Scientist: The site on this DUF306 domain-containing protein from Sebaldella mixes flexible, greasy methionines with charged side chains and exposed loop backbone. How does a 71-residue minibinder cover the oily parts while satisfying the polar ones?

The target sequence is: MKKFFLAAISVFFLFSCSNTTTLQNNGATGTGTTVKQKDIADTSWKLTAISGEKITPKMMNGQEVGVITLDITADKISGSAGVNRYFGTYTLNGKNITLSGMGSTRMMGPQDLMEKESKYLSALGNVTGFEFKDNNTLVLKAGADTLTFTKVK

The starting binder is: DDDDNYYLLQEFPDEDDPDYVIVEVYDITGNPNEPELVERARVKKEDAEEYVKKAAKKYGLYFPYPMFAYQ

Backbone model:
Amino acid sequence: MKKFFLAAISVFFLFSCSNTTTLQNNGATGTGTTVKQKDIADTSWKLTAISGEKITPKMMNGQEVGVITLDITADKISGSAGVNRYFGTYTLNGKNITLSGMGSTRMMGPQDLMEKESKYLSALGNVTGFEFKDNNTLVLKAGADTLTFTKVK
Amino acid sequence: DDDDNYYLLQEFPDEDDPDYVIVEVYDITGNPNEPELVERARVKKEDAEEYVKKAAKKYGLYFPYPMFAYQ
């Protein structure tokens, strides 16, 4: 039996409780416009730029190779960094986000993919904040760097 | 879309003897979701770093971020 899938430690059970509860606010009568905070949990994203430099996946035999993704659940992030999968835990305080417990698989790959992966993961480790530019665009703030994502349906 | 072949290298512990590791190299050029095994070796842990360095040169592999301080 070939094990081409990396052994993903199944953390699926850790978030089996319902986390799809829509935030219920505005139980009080208000007269101002309330800025709706977008729910970051249970979303999936594809990286499109690092600090303004566009990230374009390579096409090989009709398939994208080296796609960098970010999947966000209630308390965890994970995804592909191009070659390796990565994972970690996040917490929020308003627009501030803290990542912890970060780890990844340790495959070696082609230089161009590994350089993008390294740049992405290094910036991701410095992330401290987030914002939505629109419904389909997430920006993570990482010191002098930004990570720009487009939503995956 | 160019003529480069893309390879991955993975190493993992040998199931039968913890003093050995398995090194596998895959070709993903055809389908990244169905890698094709092109090399498999069973090496002692003490020899694995040198083996992987040689394979990295052979297949154009790179690991650009620092390894752990302890190995």
């Amino acid at each position: 039996m070939k094990k081409f899938f990396l052994a993903a430690i199944s953390v699926f059970f850790l978030f089996s409780c319902s986390n799809t509860t829509t935030l219920q606010n505005n139980g009080a009568t208000g007269t101002g416009t309330t800025v709706k905070q977008k729910d970051i949990a249970d979303t999936s994203w594809k990286l499109t730029a690092i600090s303004g430099e566009k990230i374009t996946p390579k096409m090989m035999n009709g398939q994208e190779v080296g796609v960098i993704t970010l999947d966000i659940t209630a308390d965890k992030i994970s995804g592909s960094a191009g070659v390796n999968r990565y994972f970690g835990t996040y917490t929020l305080n308003g627009k501030n986000i803290t990542l912890s417990g970060m780890g990844s698989t340790r495959m070696m790959g082609p230089q161009d993919l590994m350089e993008k992966e390294s740049k992405y993961l290094s910036a991701l480790g410095n992330v401290t904040g987030f914002e939505f530019k629109d419904n389909n665009t997430l920006v993570l703030k990482a010191g002098a760097d930004t990570l720009t994502f487009t939503k995956v349906k | 879309d160019d003529d480069d072949n893309y390879y991955l290298l993975q190493e993992f512990p040998d199931e039968d003897d913890p003093d050995y590791v398995i090194v596998e190299v895959y070709d993903i050029t055809g389908n990244p979701n169905e890698p094709e095994l092109v090399e498999r070796a069973r090496v002692k842990k003490e020899d694995a770093e040198e083996y992987v360095k040689k394979a990295a040169k052979k297949y154009g592999l790179y690991f650009p971020y620092p390894m752990f301080a302890y190995q």

Colleague: We can ask that one substitution at a time, comparing each variant with the template, meaning the best design so far. All structures and binding effects here are computed, so they are plausible estimates rather than measurements.

Scientist: What does p.Leu61Ser do to the binder?

Colleague: It is predicted to bind far worse. Leu61, in a binder loop, rests against the target's Met108 and Gly109. With serine, no reliable pose emerges. A small polar group is presumably a poor replacement for hydrocarbon beside a methionine.

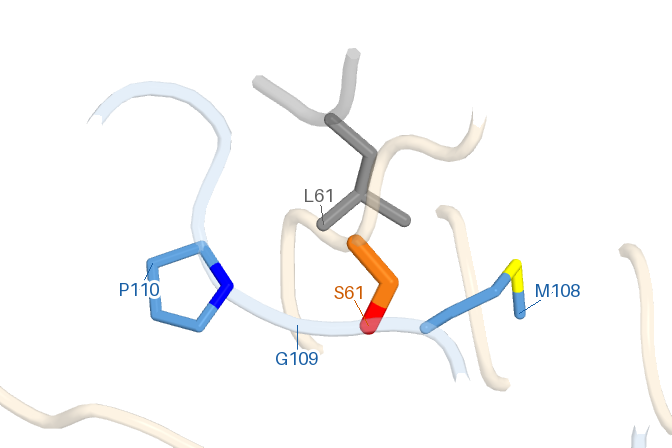
The p.Leu61Ser site near target Met108, Gly109 and Pro110, with the old side chain gray, the new one orange and target residues blue. Throughout, dashed lines are the polar contacts of just the one model drawn; some don't hold up in repeat predictions, and the text doesn't count them.

Scientist: And p.Asn33His?

Colleague: Predicted binding is about the same. The binder's loop residue Asn33 only grazes target Gln63, and histidine finds no lasting partner. The pose shifts, but there seems to be little to lose here. The template stays.

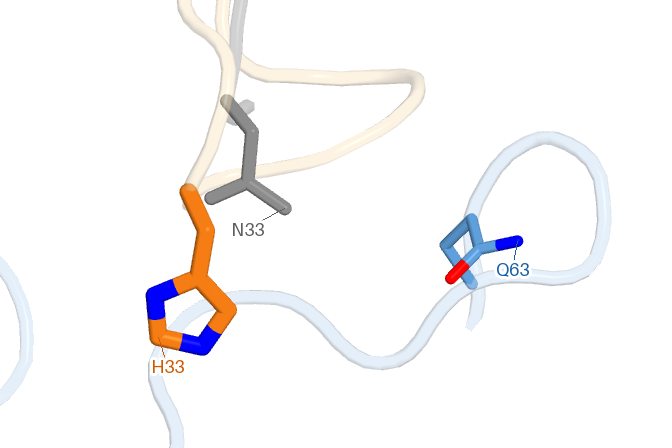
Close-up of p.Asn33His with target Gln63.

Scientist: What about p.Tyr70Phe, near the binder's C-terminus?

Colleague: That variant is predicted to bind better and becomes the template. Tyr70 has no consistent contact, whereas phenylalanine settles against target Met102 and Leu121. The pose moves, and binder Tyr65 leaves target Ser118. Removing the hydroxyl may make the ring easier to bury among nonpolar side chains.

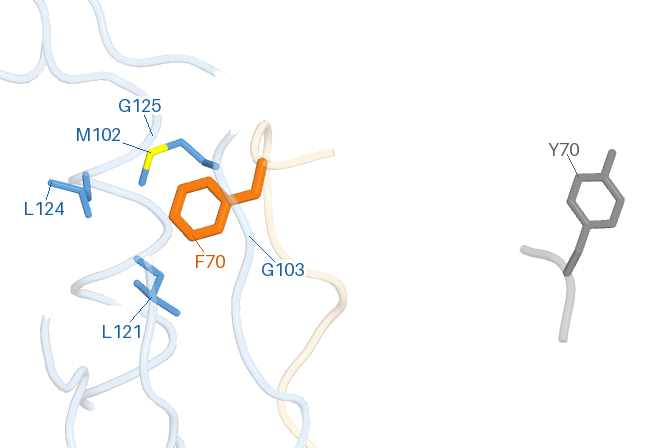
The p.Tyr70Phe site, with the old binder laid onto the new pose, near target Met102, Leu121, Leu124 and Gly125.

Scientist: Does adding a hydroxyl with p.Phe68Tyr matter?

Colleague: Predicted binding is essentially unchanged. The binder's Phe68, in the same loop, brushes target Gly125, and tyrosine holds no steady contact. In the shifted pose, binder Tyr65 and Met67 reach target Ser118 and Arg106 respectively, without net benefit. Phe68 stays.

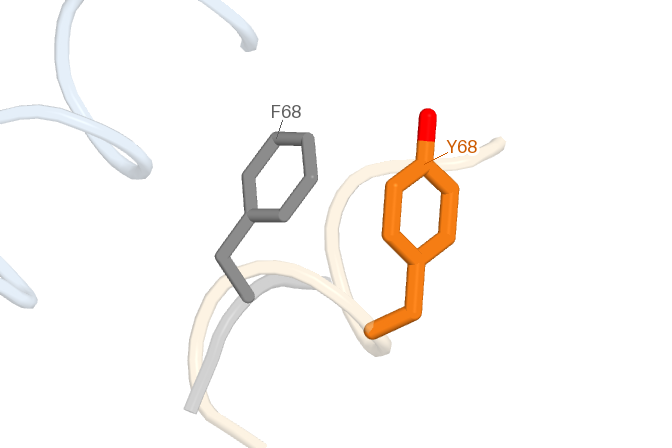
The p.Phe68Tyr site, with the old binder laid onto the new pose and no target residue close enough to draw.

Scientist: How does p.Leu9Ile fare?

Colleague: The prediction is far worse binding. Leu9, in the binder's first strand, makes a backbone-to-backbone hydrogen bond with target Met108 and also packs against it. Isoleucine yields no trustworthy pose. The two are isomers, so the position probably depends on shape as well as greasiness.

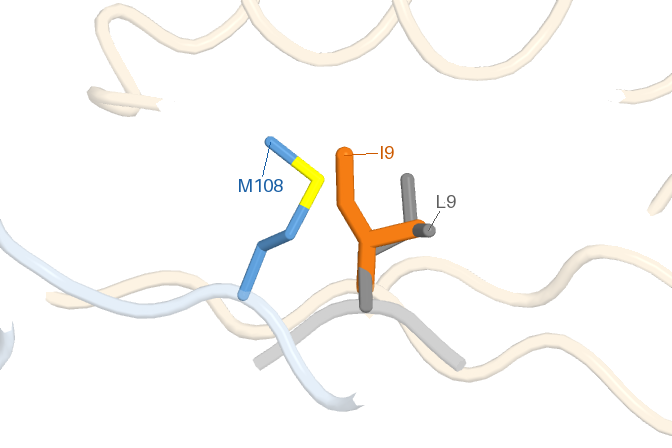
Close-up of p.Leu9Ile with target Met108.

Scientist: What happens with p.Leu61Gly?

Colleague: It too is predicted to bind far worse. The side chain that covers target Met108 and Gly109 is gone, and the complex cannot be modelled with confidence. Glycine and serine both lack leucine's nonpolar bulk, which suggests that this is what matters.

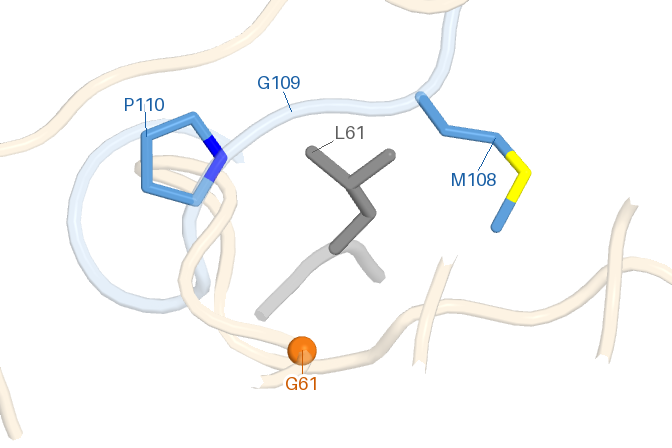
The p.Leu61Gly variant laid onto the earlier design's pose, near target Met108, Gly109 and Pro110.

Scientist: And p.Tyr6Val?

Colleague: Valine is predicted to bind worse. From its binder loop, Tyr6 lies against target Lys58, Met60, Val65, Pro110 and Leu113, and hydrogen-bonds to Lys58 and Asp112. Valine retains only Met60 and Pro110. The pose shifts, and binder Pro32 loses target Gln63. Valine apparently lacks both the reach and the polar tip this patch suits.

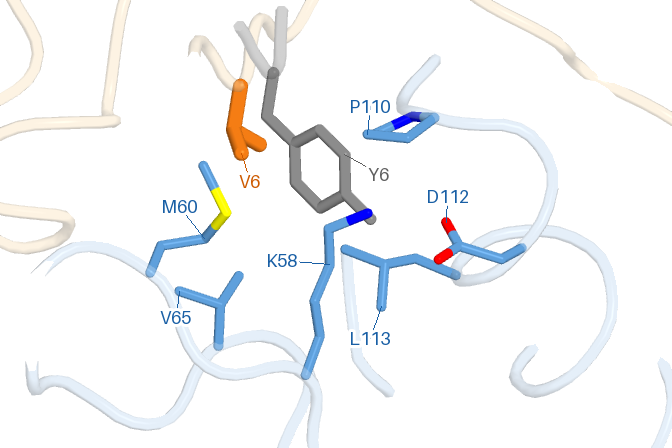
Close-up of p.Tyr6Val with target Lys58, Met60, Val65, Pro110, Asp112 and Leu113.

Scientist: What about its neighbor, with p.Tyr7Asp?

Colleague: Far worse binding is predicted. Tyr7, in the binder's first strand, only skims target Met108, Gly109 and Pro110, yet aspartate leaves no dependable pose. Such light contacts hardly explain that. Aspartate is a poor strand former, so it may disturb the segment carrying binder Tyr6 and Leu9.

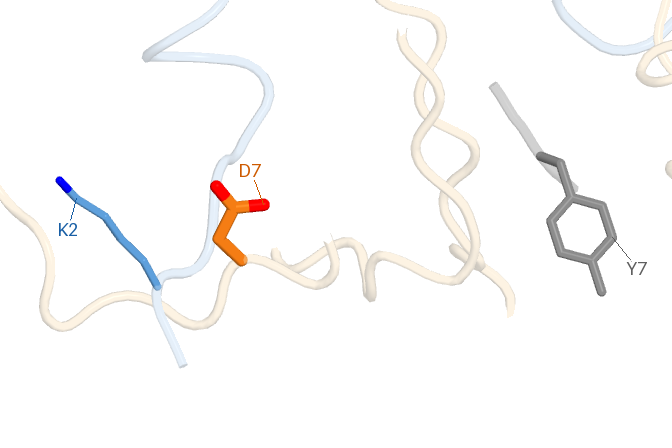
The p.Tyr7Asp variant laid onto the earlier design's pose, with target Lys2.

Scientist: What comes of p.Asp19Asn?

Colleague: It is predicted to bind better, and the template now carries it along with Phe70. Neither residue at this binder loop position touches the target steadily, though binder Tyr65 regains target Ser118. Removing a negative charge from an acidic binder might help indirectly, but the contacts leave the cause open.

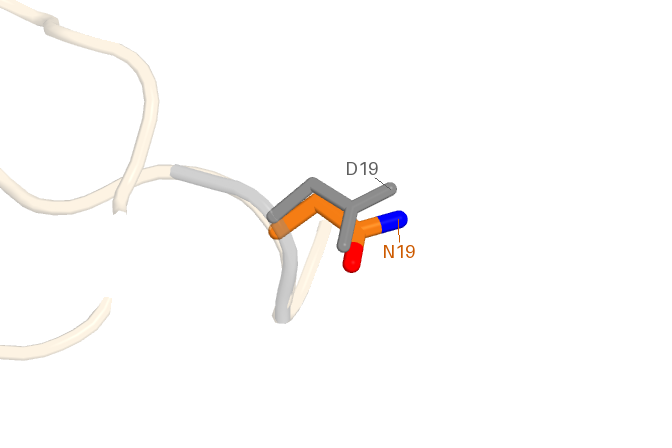
Close-up of p.Asp19Asn, with no target residue close enough to draw.

Scientist: How about p.Leu9Ala?

Colleague: This variant is predicted to bind far worse. Alanine keeps both the backbone hydrogen bond and some packing with target Met108. The pose shifts, bringing binder Tyr26 onto target Leu6 and binder Val52 onto Met108. I infer that the backbone bond is insufficient without leucine's particular fit.

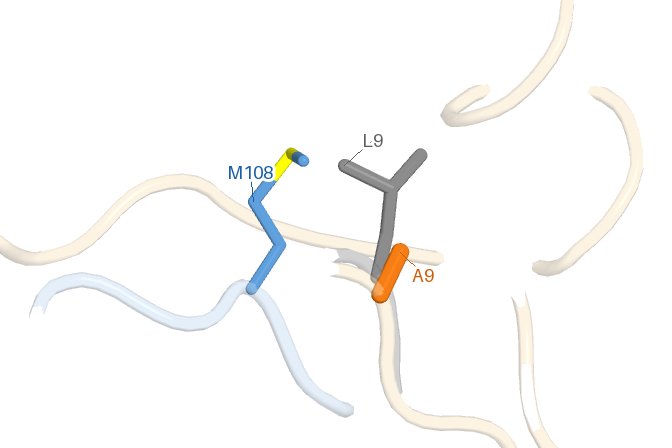
The p.Leu9Ala site, with the old binder laid onto the new pose, beside target Met108.

Scientist: What does p.Phe70His do?

Colleague: It makes little difference to predicted binding. In the current template, binder Phe70 no longer has a steady target contact, and histidine has none either. That cautions against treating the earlier packing as a firm anchor. Phenylalanine stays.

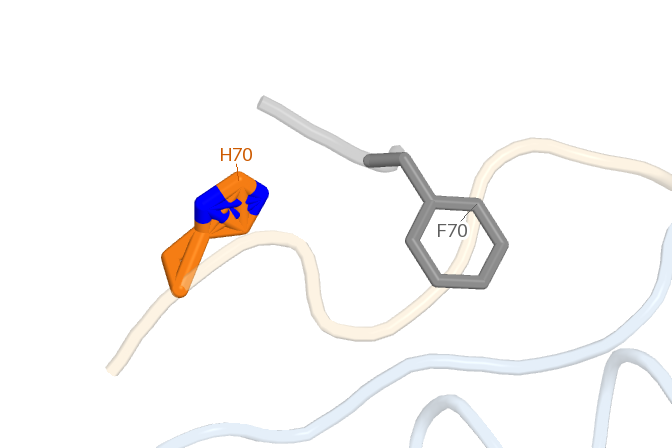
The p.Phe70His site, with the old binder laid onto the new pose and no target residue close enough to draw.

Scientist: And p.Pro64Lys?

Colleague: Predicted binding is worse. The binder's loop residue Pro64 nestles against target Arg106, Met108 and Met114. Lysine exchanges these for target Ser118, which binder Tyr65 loses as the pose shifts. Proline's compact, rigid ring probably fits here in a way a long, flexible chain does not.

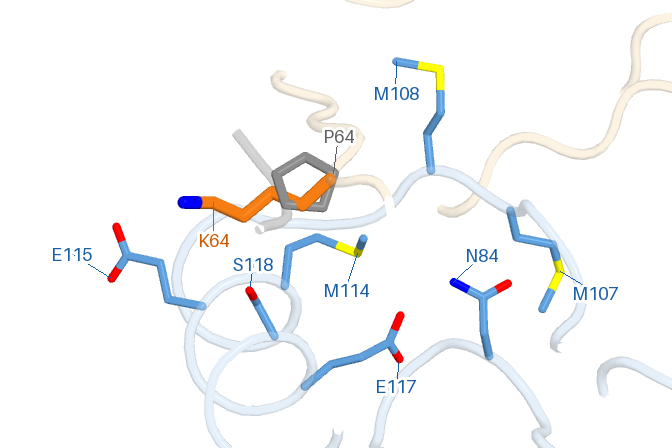
Close-up of p.Pro64Lys with target residues including Met108, Met114, Glu117 and Ser118.

Scientist: What is the result for p.Tyr6Arg?

Colleague: It is predicted to bind far worse. No credible pose remains to replace tyrosine's packing and its hydrogen bond to target Asp112. Arginine could in principle pair with that aspartate, but it would bring charge near target Lys58 and a nonpolar patch. Like valine, it lacks the aromatic ring this spot seems to prefer.

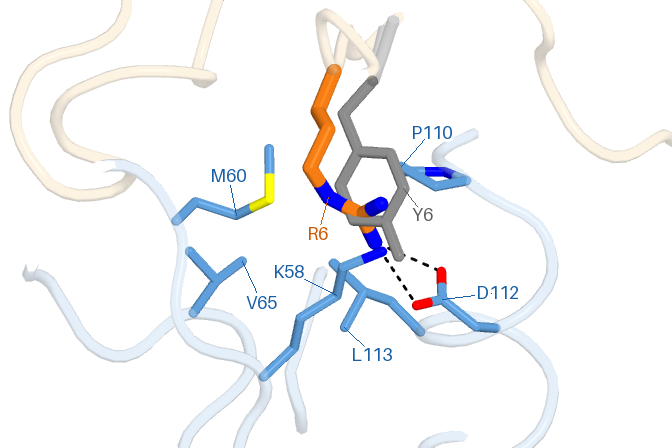
Close-up of p.Tyr6Arg with target Lys58, Met60, Val65, Pro110, Asp112 and Leu113.

Scientist: How does p.Pro64Leu compare with the template?

Colleague: It is also predicted to bind worse. Leucine keeps target Met114 and adds Glu115 and Ser118, but gives up Arg106 and Met108. Binder Tyr65 again loses target Ser118. With both a charged and a nonpolar replacement falling short, proline's shape looks like the relevant feature.

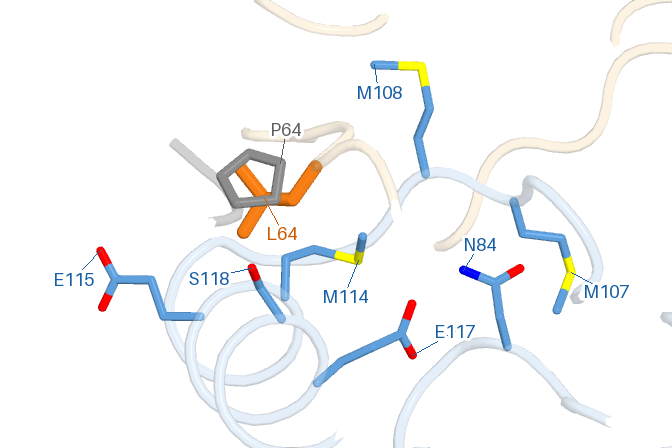
Close-up of p.Pro64Leu with target residues including Met108, Met114, Glu115 and Ser118.

Scientist: What about another proline, with p.Pro32Asn?

Colleague: The variant is expected to bind worse. Pro32, in a binder loop, leans on target Gln63 and Val65, while asparagine makes no lasting contact. In the altered pose, binder Gln10 meets target Ala8 and binder Val52 meets target Met108, without making up the loss. Proline likely supplies both a small nonpolar surface and loop stiffness.

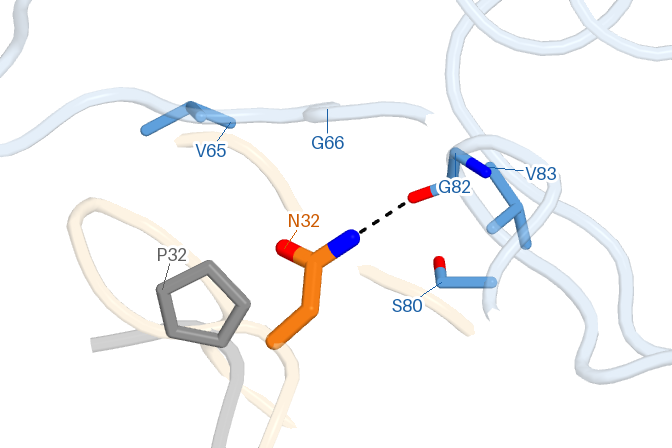
The p.Pro32Asn site, with the old binder laid onto the new pose, near target residues including Val65 and Val83.

Scientist: And p.Asn31Asp, next door?

Colleague: It is predicted to bind far worse. Both side chains barely reach target Gln63, and elsewhere binder Pro64 loses target Arg106. The contacts do not account for so large a drop. The added negative charge may unsettle this binder loop.

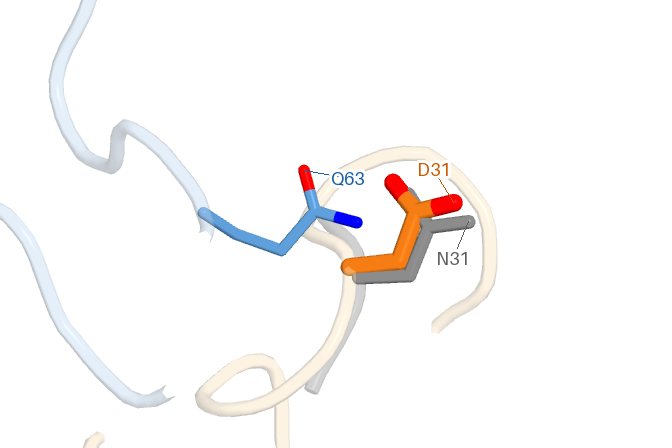
The p.Asn31Asp site, with the old binder laid onto the new pose, beside target Gln63.

Scientist: What does p.Leu9Thr give?

Colleague: Far worse predicted binding, with no convincing pose to preserve the hydrogen bond and packing at target Met108. Threonine and isoleucine both favor strands, so strand preference is evidently not enough. Along with alanine, they point to a need for leucine's length and its branch farther from the backbone.

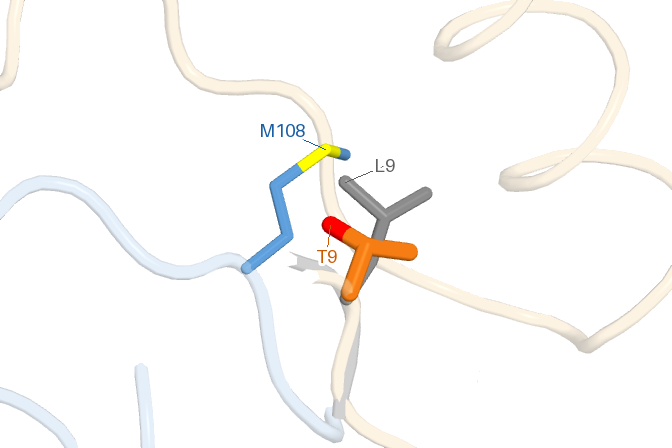
The p.Leu9Thr variant laid onto the earlier design's pose, beside target Met108.

Scientist: How does p.Phe63Pro turn out?

Colleague: It is predicted to bind better and becomes the template. At this binder loop position, proline packs against target Met108 just as phenylalanine does, so no new partner explains the gain. A proline preceding binder Pro64 may stiffen the loop in a shape that suits the target.

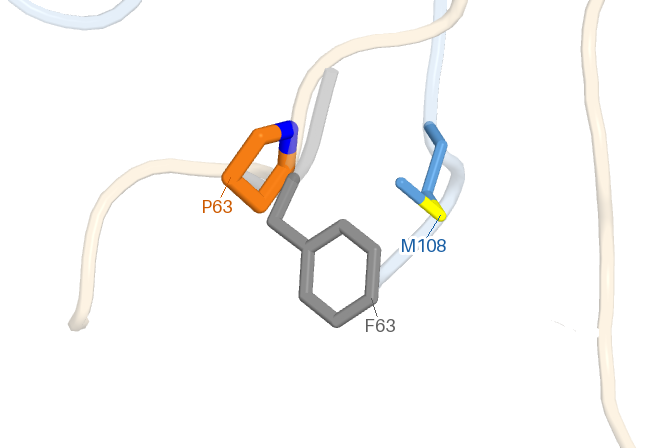
Close-up of p.Phe63Pro with target Met108.

Scientist: Which design is best overall?

Colleague: The one carrying p.Asp19Asn+p.Phe63Pro+p.Tyr70Phe. It is predicted to bind far better than the starting design, with a confidently modelled interface.

Its sequence is: DDDDNYYLLQEFPDEDDPNYVIVEVYDITGNPNEPELVERARVKKEDAEEYVKKAAKKYGLYPPYPMFAFQ

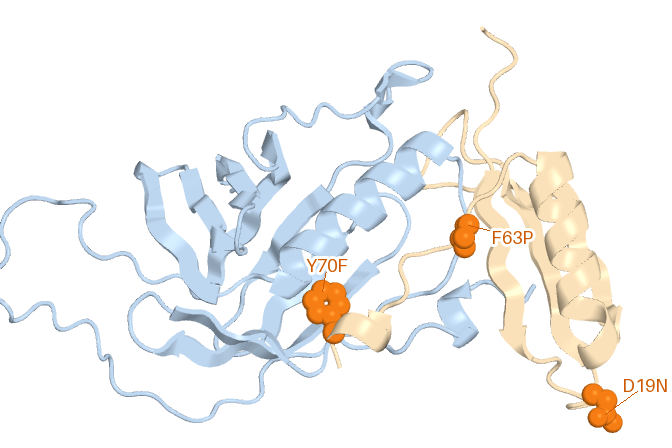
The whole final complex, with the target pale blue, the binder pale orange and side chains that differ from the start as orange spheres.

Scientist: So what does this target want from a binder?

Colleague: The predictions favor a close fit around the target's Met108 loop. Binder Leu9 and Tyr62 make backbone hydrogen bonds to target Met108 and Gly109 respectively, while binder Leu9, Leu61 and Pro63 pack around the methionine. Position 9 favors leucine over every alternative tried, and position 61 favors nonpolar bulk. Binder Tyr6 supplies a second anchor, its ring on the target's Met60 patch, with hydrogen bonds to target Lys58 and Asp112.

Prolines are favored at binder positions 32, 63 and 64. Binder Phe70 ends up against target Met102, Leu124 and Gly125, although its contacts vary and histidine does about as well in an earlier template. Positions 33 and 68 tolerate the substitutions tried.

The predictions argue against shrinking binder residues 6, 9 or 61, reshaping Leu9, placing arginine at 6, or replacing Pro32 or Pro64. They also favor neutral residues over aspartate at binder positions 7, 19 and 31, even though these make little or no contact with the target.